The target is a DUF3876 domain-containing protein from Bacteroidales.

Target sequence: MGNERMILSPDSLAGGWESLDGSPDFYIFRDSSGDYRLLAYSLDAEYGRGSFSLYRIDGDGEGCHIRIGTKECRFMSEGCPHTLHVMGWGRYMRN

Starting nanobody, numbered sequentially along its chain: EVQLVESGGGVVQPGGSLRLSCAASGFTVSTSTMYWYRQAAGIERELIASINSNGNTYYVDSVKGRFTISRDNSENTMYLQMNSLRAEDTGLYYCASRPSTFAFLGNRKKYWGQGTLVTVSS

The two are predicted to dock like this:
């Protein structure tokens, strides 16, 4: 079957993404060294303001992902370039 | 004060159409992310469609090709056009919004309407 066309490249993910499931919004960009990074914004009521987290996007033969602690969070296509699923974080819509 | 008021629900036969409206006040629809949720009896409320300030849309698979979210900036109103209605579309339909001031900064609060009932019966 044609599931290989579901493999996402980091370049196709660049830009802003708004969570549909209450997870942090994030922005994906290519840094000056050529690595792709994900900048996530989290609101933490304990500190009274938001905070940013920065993750490197790594690729392999199955697509790309970020690591958060011990967990690998994969990016998966929803069949439309304006939507995205991130394992553990849910559904996203391109901003 | 932020308010969202749904209307347009009613009883329709399978295969029929309805258009739901969500009139907003206290914020601007065109610069906000707007949502439609649906709740069937005994089930948690589910997101079915969304439109953001850029006009990008999301639809859950069960409504793709049948439902269309849109907005009218002059009326500060969002719509859900529902075609080819099925019995499983029966439920209480809510609009919601996350008014946003910045592109990637998360919105802090989601506001909800009271819902409008859609019944699809043969």
């Amino acid at each position: 079957m044609g599931n290989e066309r579901m493999i996402l490249s980091p370049d196709s993910l660049a830009g802003g993404w708004e969570s549909l499931d209450g997870s942090p919004d994030f922005y994906i960009f290519r840094d000056s060294s050529g690595d792709y990074r994900l900048l996530a914004y989290s609101l933490d009521a304990e500190y009274g303001r938001g905070s940013f987290s920065l993750y490197r996007i790594d690729g392999d033969g199955e697509g790309c992902h970020i690591r958060i602690g011990t967990k690998e969070c994969r990016f998966m296509s929803e069949g439309c370039p304006h939507t995205l699923h991130v394992m553990g974080w849910g559904r996203y819509m391109r901003n | 004060e932020v308010q969202l008021v749904e209307s347009g629900g009613g009883v329709v036969q399978p295969g029929g159409s309805l258009r739901l409206s969500c009139a907003a006040s206290g914020f601007t629809v065109s610069t906000s992310t707007m949502y439609w949720y649906r709740q069937a009896a005994g089930i948690e409320r589910e997101l079915i469609a969304s439109i953001n300030s850029n006009g990008n849309t999301y639809y859950v698979d069960s409504v793709k090709g049948r439902f269309t979210i849109s907005r009218d900036n002059s009326e500060n109103t969002m719509y859900l056009q529902m075609n080819s209605l099925r019995a499983e579309d029966t439920g209480l339909y809510y609009c919601a919004s996350r008014p946003s001031t910045f592109a990637f900064l998360g919105n802090r609060k989601k506001y909800w309407g009271q819902g409008t009932l859609v019944t699809v019966s043969s």

All structures and binding outcomes here are computed predictions, not measurements.

## Step 1: Y58H

Q: What happens when Y58H puts a smaller ring in the binder's CDR2?

A: The variant underperforms in silico, so the starting design remains the template, the best design so far. Y58 lies against target L20 and R91 and hydrogen-bonds to R91. Histidine may lack the reach to do the same, but its modelled placement is too uncertain to tell.

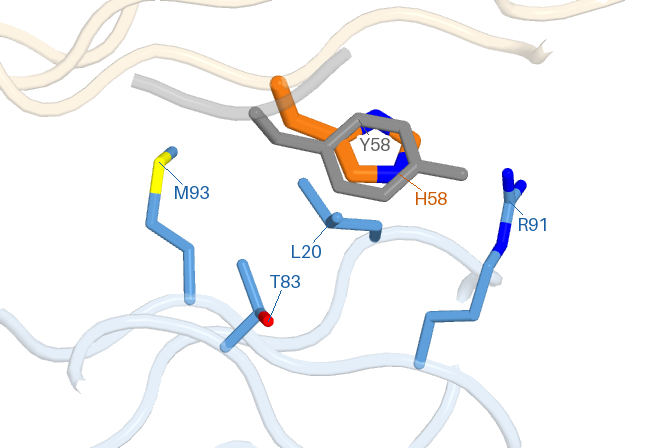
Y58H is shown with the old side chain in gray, the new one in orange, and target L20, T83, R91 and M93 in blue. The close-ups each come from a single predicted structure, whose polar contacts are dashed; a bond that most other predictions lack is treated as absent in the text.

## Step 2: Y35N+T101L

Q: How does Y35N+T101L, spanning CDR1 and CDR3, fare?

A: It is computed to be strongly favorable and becomes the template. T101 has no stable partner, whereas L101 rests against target D25. N35 gives up the tyrosine's hydrogen bond to target E18, and binder T33 stops nestling against that glutamate. Leucine's added surface may outweigh these losses, though this step cannot separate the swaps.

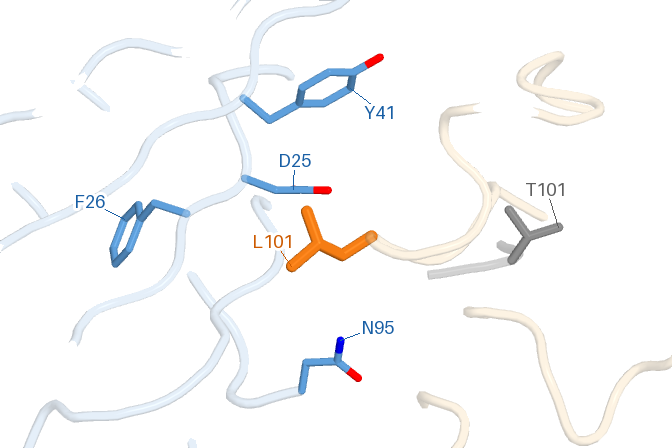
T101L is shown near target D25, F26, Y41 and N95, with the old binder overlaid on the new pose.

## Step 3: L101K

Q: What does a positive charge do here, through L101K?

A: The swap is computed to be unfavorable, and leucine stays. Lysine might be expected to pair with target D25, yet it finds no lasting contact. The binder shifts, losing the contacts of its N56 with target M93 and its R108 with target L43. An uncharged side chain seems to suit this position better.

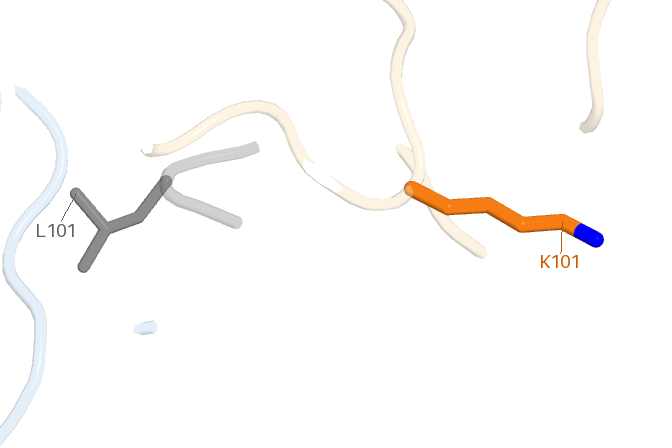
L101K is shown with the old binder overlaid on the new pose and no target residue close enough to draw.

## Step 4: T33H+N56E

Q: What comes of adding a ring and an acid with T33H+N56E?

A: The pair underperforms the template in silico and is dropped. H33 trades threonine's hydrogen bond to target E18 for one to N95, while touching E18 and M93. E56 stays beside target H82 but loses asparagine's contact with M93 and bond to the R94 backbone. The pose also shifts, parting binder L101 from target D25, so the cost may extend beyond the swapped sites.

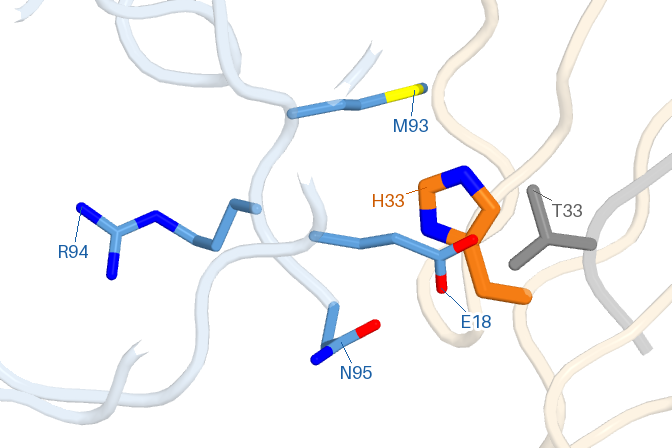
T33H is shown among target E18, M93, R94 and N95.

## Step 5: S32Y

Q: How does S32Y, a larger side chain in CDR1, compare?

A: It outperforms the template in silico and is carried forward. Neither serine nor tyrosine keeps in contact with the target, although binder L105 gains a contact with target F52. The benefit may be indirect, as nothing at position 32 explains it.

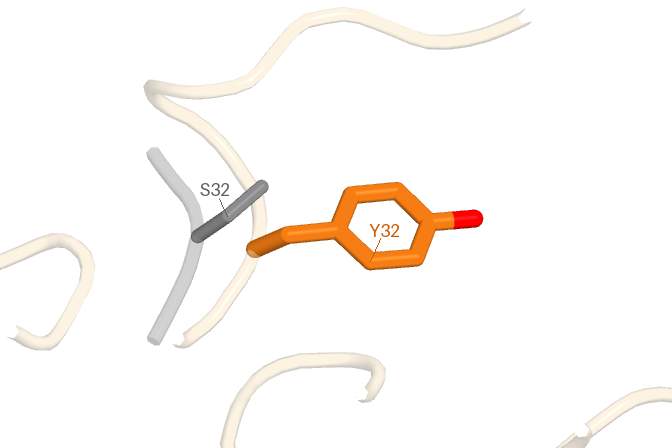
S32Y is shown with no target residue within drawing range.

## Step 6: R98S+L101I

Q: What is the effect of R98S+L101I in CDR3?

A: It is computed to be strongly unfavorable, and the template stands. R98 leans on target E18, hydrogen-bonds to the S19 backbone and forms a salt bridge with D25. Serine does none of this. In the current template, L101 touches target G16, E18, D25 and N95, with its backbone bonded to E18, while I101 meets only D25 and Y41. Removing a positive charge from this acidic patch is a plausible cause, but both swaps may contribute.

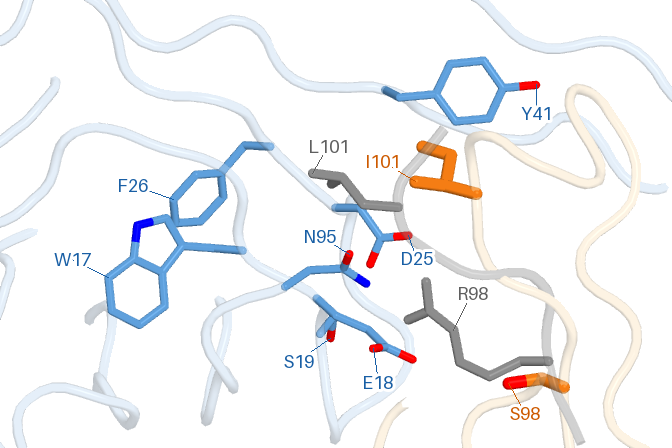
R98S+L101I is shown with target residues including E18, S19, D25 and Y41.

## Step 7: N52D

Q: Does N52D, which keeps the shape but adds a charge, make a difference?

A: The variant underperforms by a wide margin in silico, so N52 stays. The asparagine sits against target M93 and hydrogen-bonds to the R94 backbone. Aspartate lacks the amide's hydrogen-bond donor and could be repelled by nearby target E18. This is only an inference, since the variant yields no reliable pose.

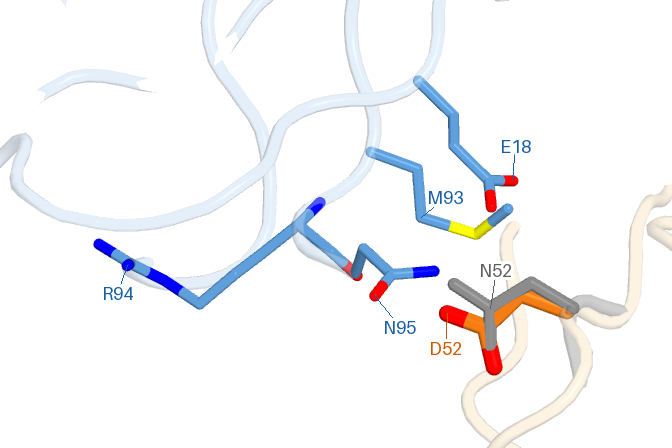
N52D is overlaid on the earlier design's pose beside target E18, M93, R94 and N95.

## Step 8: L101T+L105F

Q: What if L101T+L105F replaces both CDR3 leucines?

A: The result is computed to be highly unfavorable, and both leucines remain. T101 keeps the backbone bond to target E18 and hydrogen-bonds to D25 and N95, but loses leucine's close fit. F105 fails to hold target Y41 and F52, the aromatic residues that L105 covers. The new polar bonds apparently cannot make up for the lost packing.

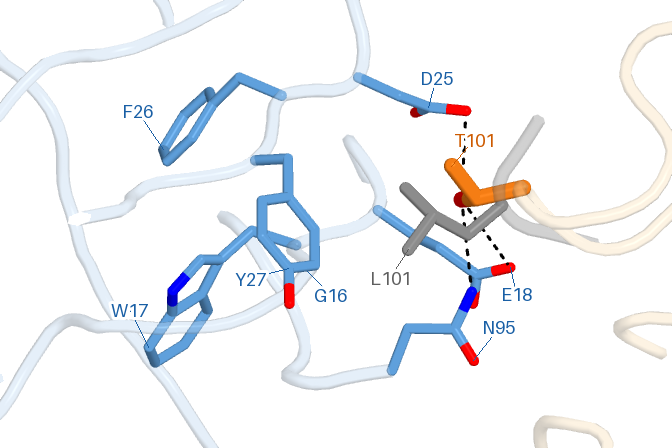
L101T is shown with target residues including G16, E18, D25 and N95.

## Step 9: L101Y+F102L

Q: How does L101Y+F102L, which moves the aromatic ring one place along the loop, perform?

A: In silico it underperforms the template and is set aside. Y101 keeps leucine's partners and adds target W17, F26 and Y27. L102, however, loses all that F102 touches on the target: D25, F26, Y27, Y41 and F52. A ring at 101 seems a poor substitute for one at 102 on this largely aromatic surface.

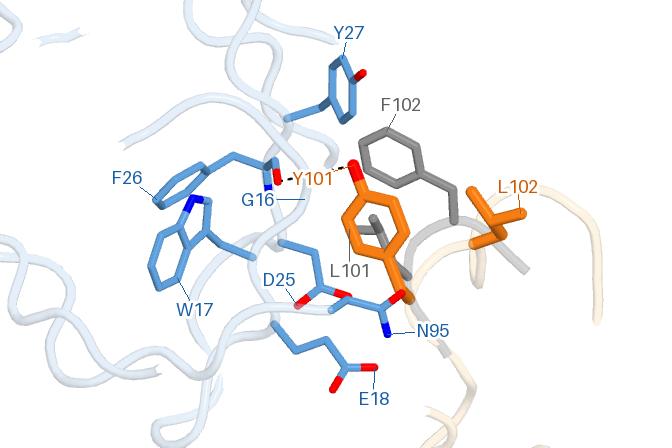
L101Y+F102L is shown with target residues including W17, D25, F26 and Y27.

## Step 10: N52M+N56Q

Q: What follows from lengthening two CDR2 side chains with N52M+N56Q?

A: The pair is computed to be strongly unfavorable and is not kept. Both asparagines contact target M93 and hydrogen-bond to the R94 backbone. Methionine has no amide, and glutamine holds its amide farther out, so that arrangement may be disrupted. The variant's pose is too uncertain to confirm it.

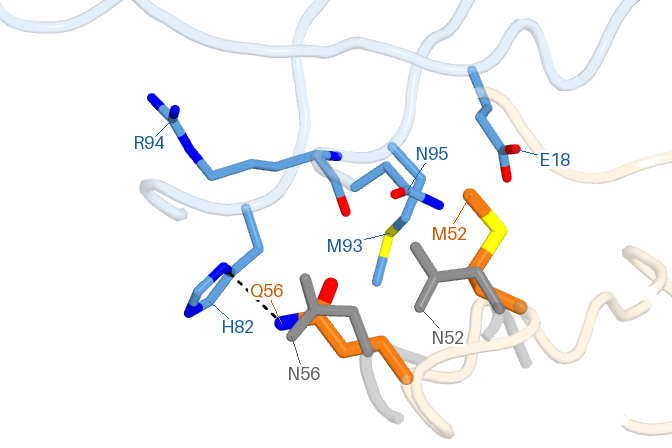
N52M+N56Q is shown near target E18, H82, M93, R94 and N95.

## Step 11: N54D+T57Q

Q: How does the same loop respond to N54D+T57Q?

A: This variant underperforms in silico, leaving the template unchanged. D54 still touches target N95 but loses asparagine's hydrogen bond to it, although binder S53 gains one. Position 57 only grazes target M93 with either side chain. That makes the acid at 54 the likelier cause, though it is not tested alone.

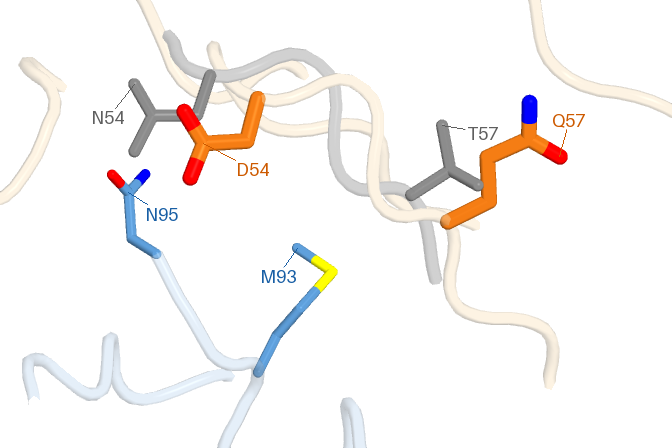
N54D+T57Q is shown beside target M93 and N95.

## Step 12: T33H

Q: What does T33H do by itself?

A: It is computed to be about neutral, and the template keeps threonine. Either side chain hydrogen-bonds to target E18. Elsewhere, gains and losses appear to balance: binder N52 picks up a bond to E18, for example, while binder L105 leaves target Y41. This hints that N56E matters more in step 4, although the template there differs.

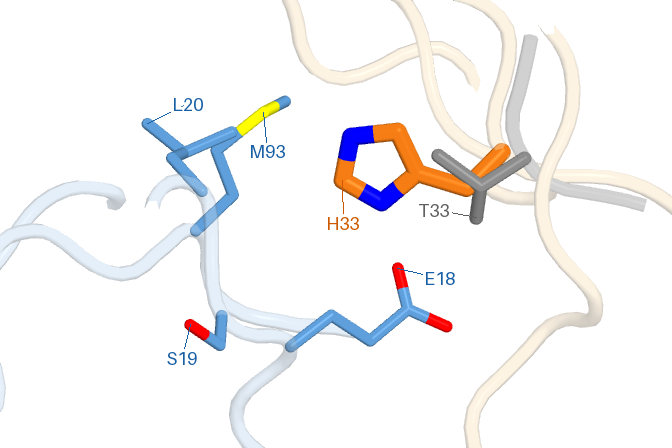
T33H is shown with target E18, S19, L20 and M93.

## Step 13: R98G+K110H

Q: What happens when R98G+K110H reduces CDR3's positive charge?

A: The design underperforms heavily in silico and is discarded. Glycine loses arginine's hold on target E18, S19 and D25, and the backbone bond from binder L101 moves from E18 to D25. H110 loses only lysine's faint brush with target G22. Together with step 6, this points toward R98 as the more important loss.

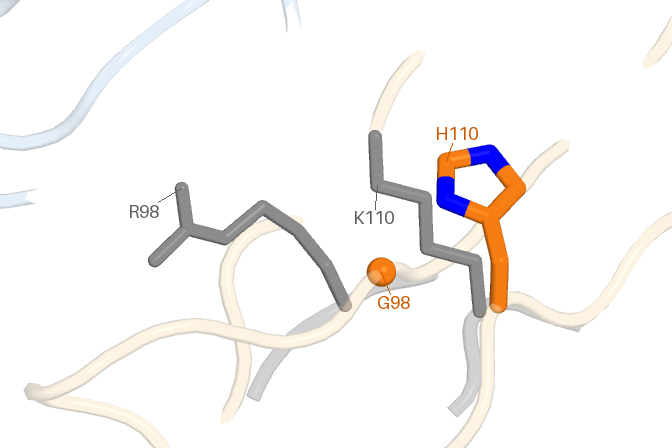
R98G+K110H is shown with the old binder overlaid on the new pose and no target residue near enough to draw.

## Step 14: T33A+L101V

Q: Where does trimming two side chains with T33A+L101V lead?

A: It comes out roughly level in silico, so the template is retained. A33 cannot make threonine's hydrogen bond to target E18. V101 settles against target D25 and Y41, bonding to D25 through its backbone. Meanwhile binder R98 switches its salt bridge from D25 to E18, a rearrangement that may compensate for the smaller side chains.

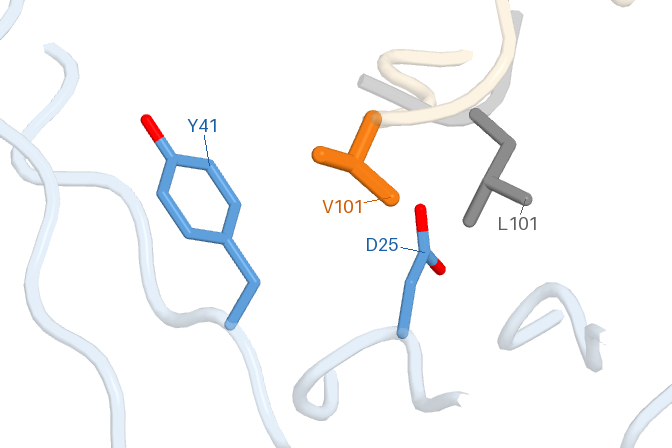
L101V is shown near target D25 and Y41, with the old binder overlaid on the new pose.

## Step 15: N56W+L101K

Q: How do a bulky ring and a lysine combine in N56W+L101K?

A: They are computed to be highly unfavorable, and neither is adopted. W56 spreads over target H82, M93 and R94 but lacks the bond to the R94 backbone, and binder N54 lets go of target N95. K101 exchanges leucine's contacts for a glancing touch on N95. Lysine alone is unfavorable in step 3, and tryptophan may add to the cost.

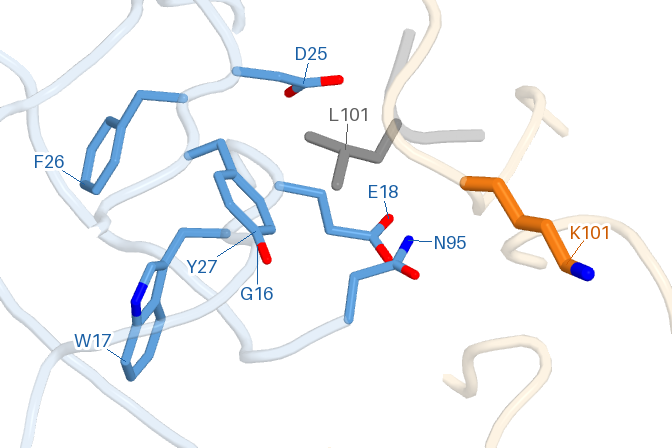
L101K is shown with target residues including G16, E18, D25 and N95.

## Step 16: F104D+K109R

Q: What does F104D+K109R do in CDR3?

A: It outperforms the template in silico and takes its place. Neither position has a persistent target contact before or after. Nearby, binder F102 gains target L39, while binder L101 no longer presses against target E18. The loop may settle differently, but the contacts do not explain the gain or show which swap provides it.

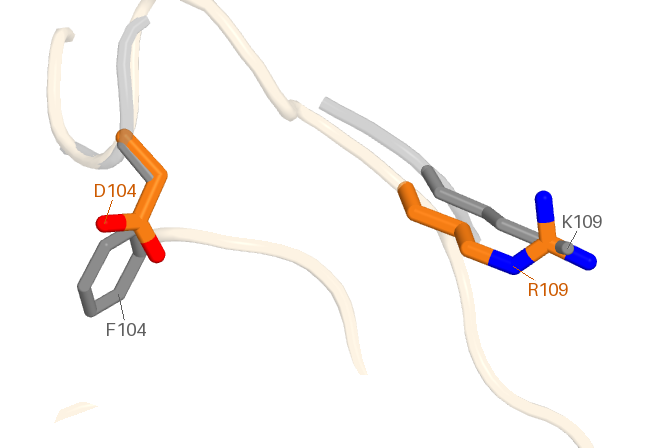
F104D+K109R is shown with no target residue close enough to draw.

## What the target wants

The best design carries S32Y+Y35N+T101L+F104D+K109R and far outperforms the start in silico.

Final sequence: EVQLVESGGGVVQPGGSLRLSCAASGFTVSTYTMNWYRQAAGIERELIASINSNGNTYYVDSVKGRFTISRDNSENTMYLQMNSLRAEDTGLYYCASRPSLFADLGNRRKYWGQGTLVTVSS

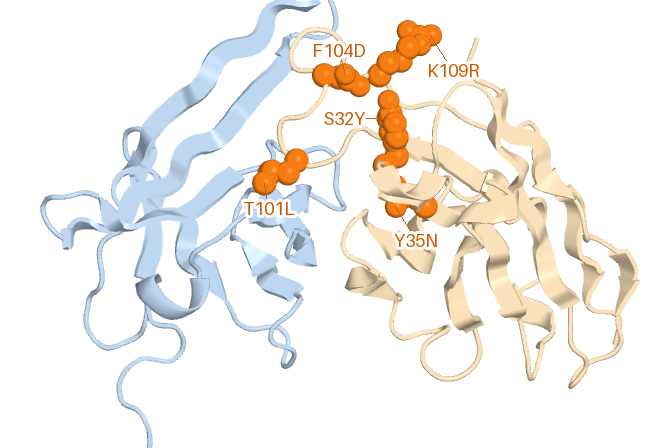
The final complex shows the target in pale blue, the binder in pale orange, and side chains that differ from the start as orange spheres.

In this confidently modelled complex, CDR2 and CDR3 carry most of the interface. In CDR2, the predictions favor short, neutral amides: N52 and N56 bond to the backbone of target R94, and N54 bonds to target N95. They also favor tyrosine at 58, against target L20 and R91. Variants with acidic or larger residues in place of these asparagines, or histidine at 58, all underperform in silico.

In CDR3, the predictions favor arginine at 98 beside target E18 and D25, and binder R108 also pairs with D25. Position 101 suits a medium-sized nonpolar residue: leucine is retained, valine is tolerated alongside T33A, and lysine is best avoided despite the nearby acids. Binder F102 and L105 cover the aromatic surface around target Y41 and F52 and appear worth keeping, although they, like R98, are changed only in paired swaps.

Binder position 33 is more forgiving, and swaps without direct target contact, at 32 and at 104 with 109, can still improve predicted binding. Overall, the predictions favor preserving the CDR2 hydrogen bonds, a positive charge at the acidic patch and nonpolar cover over the target's aromatic residues.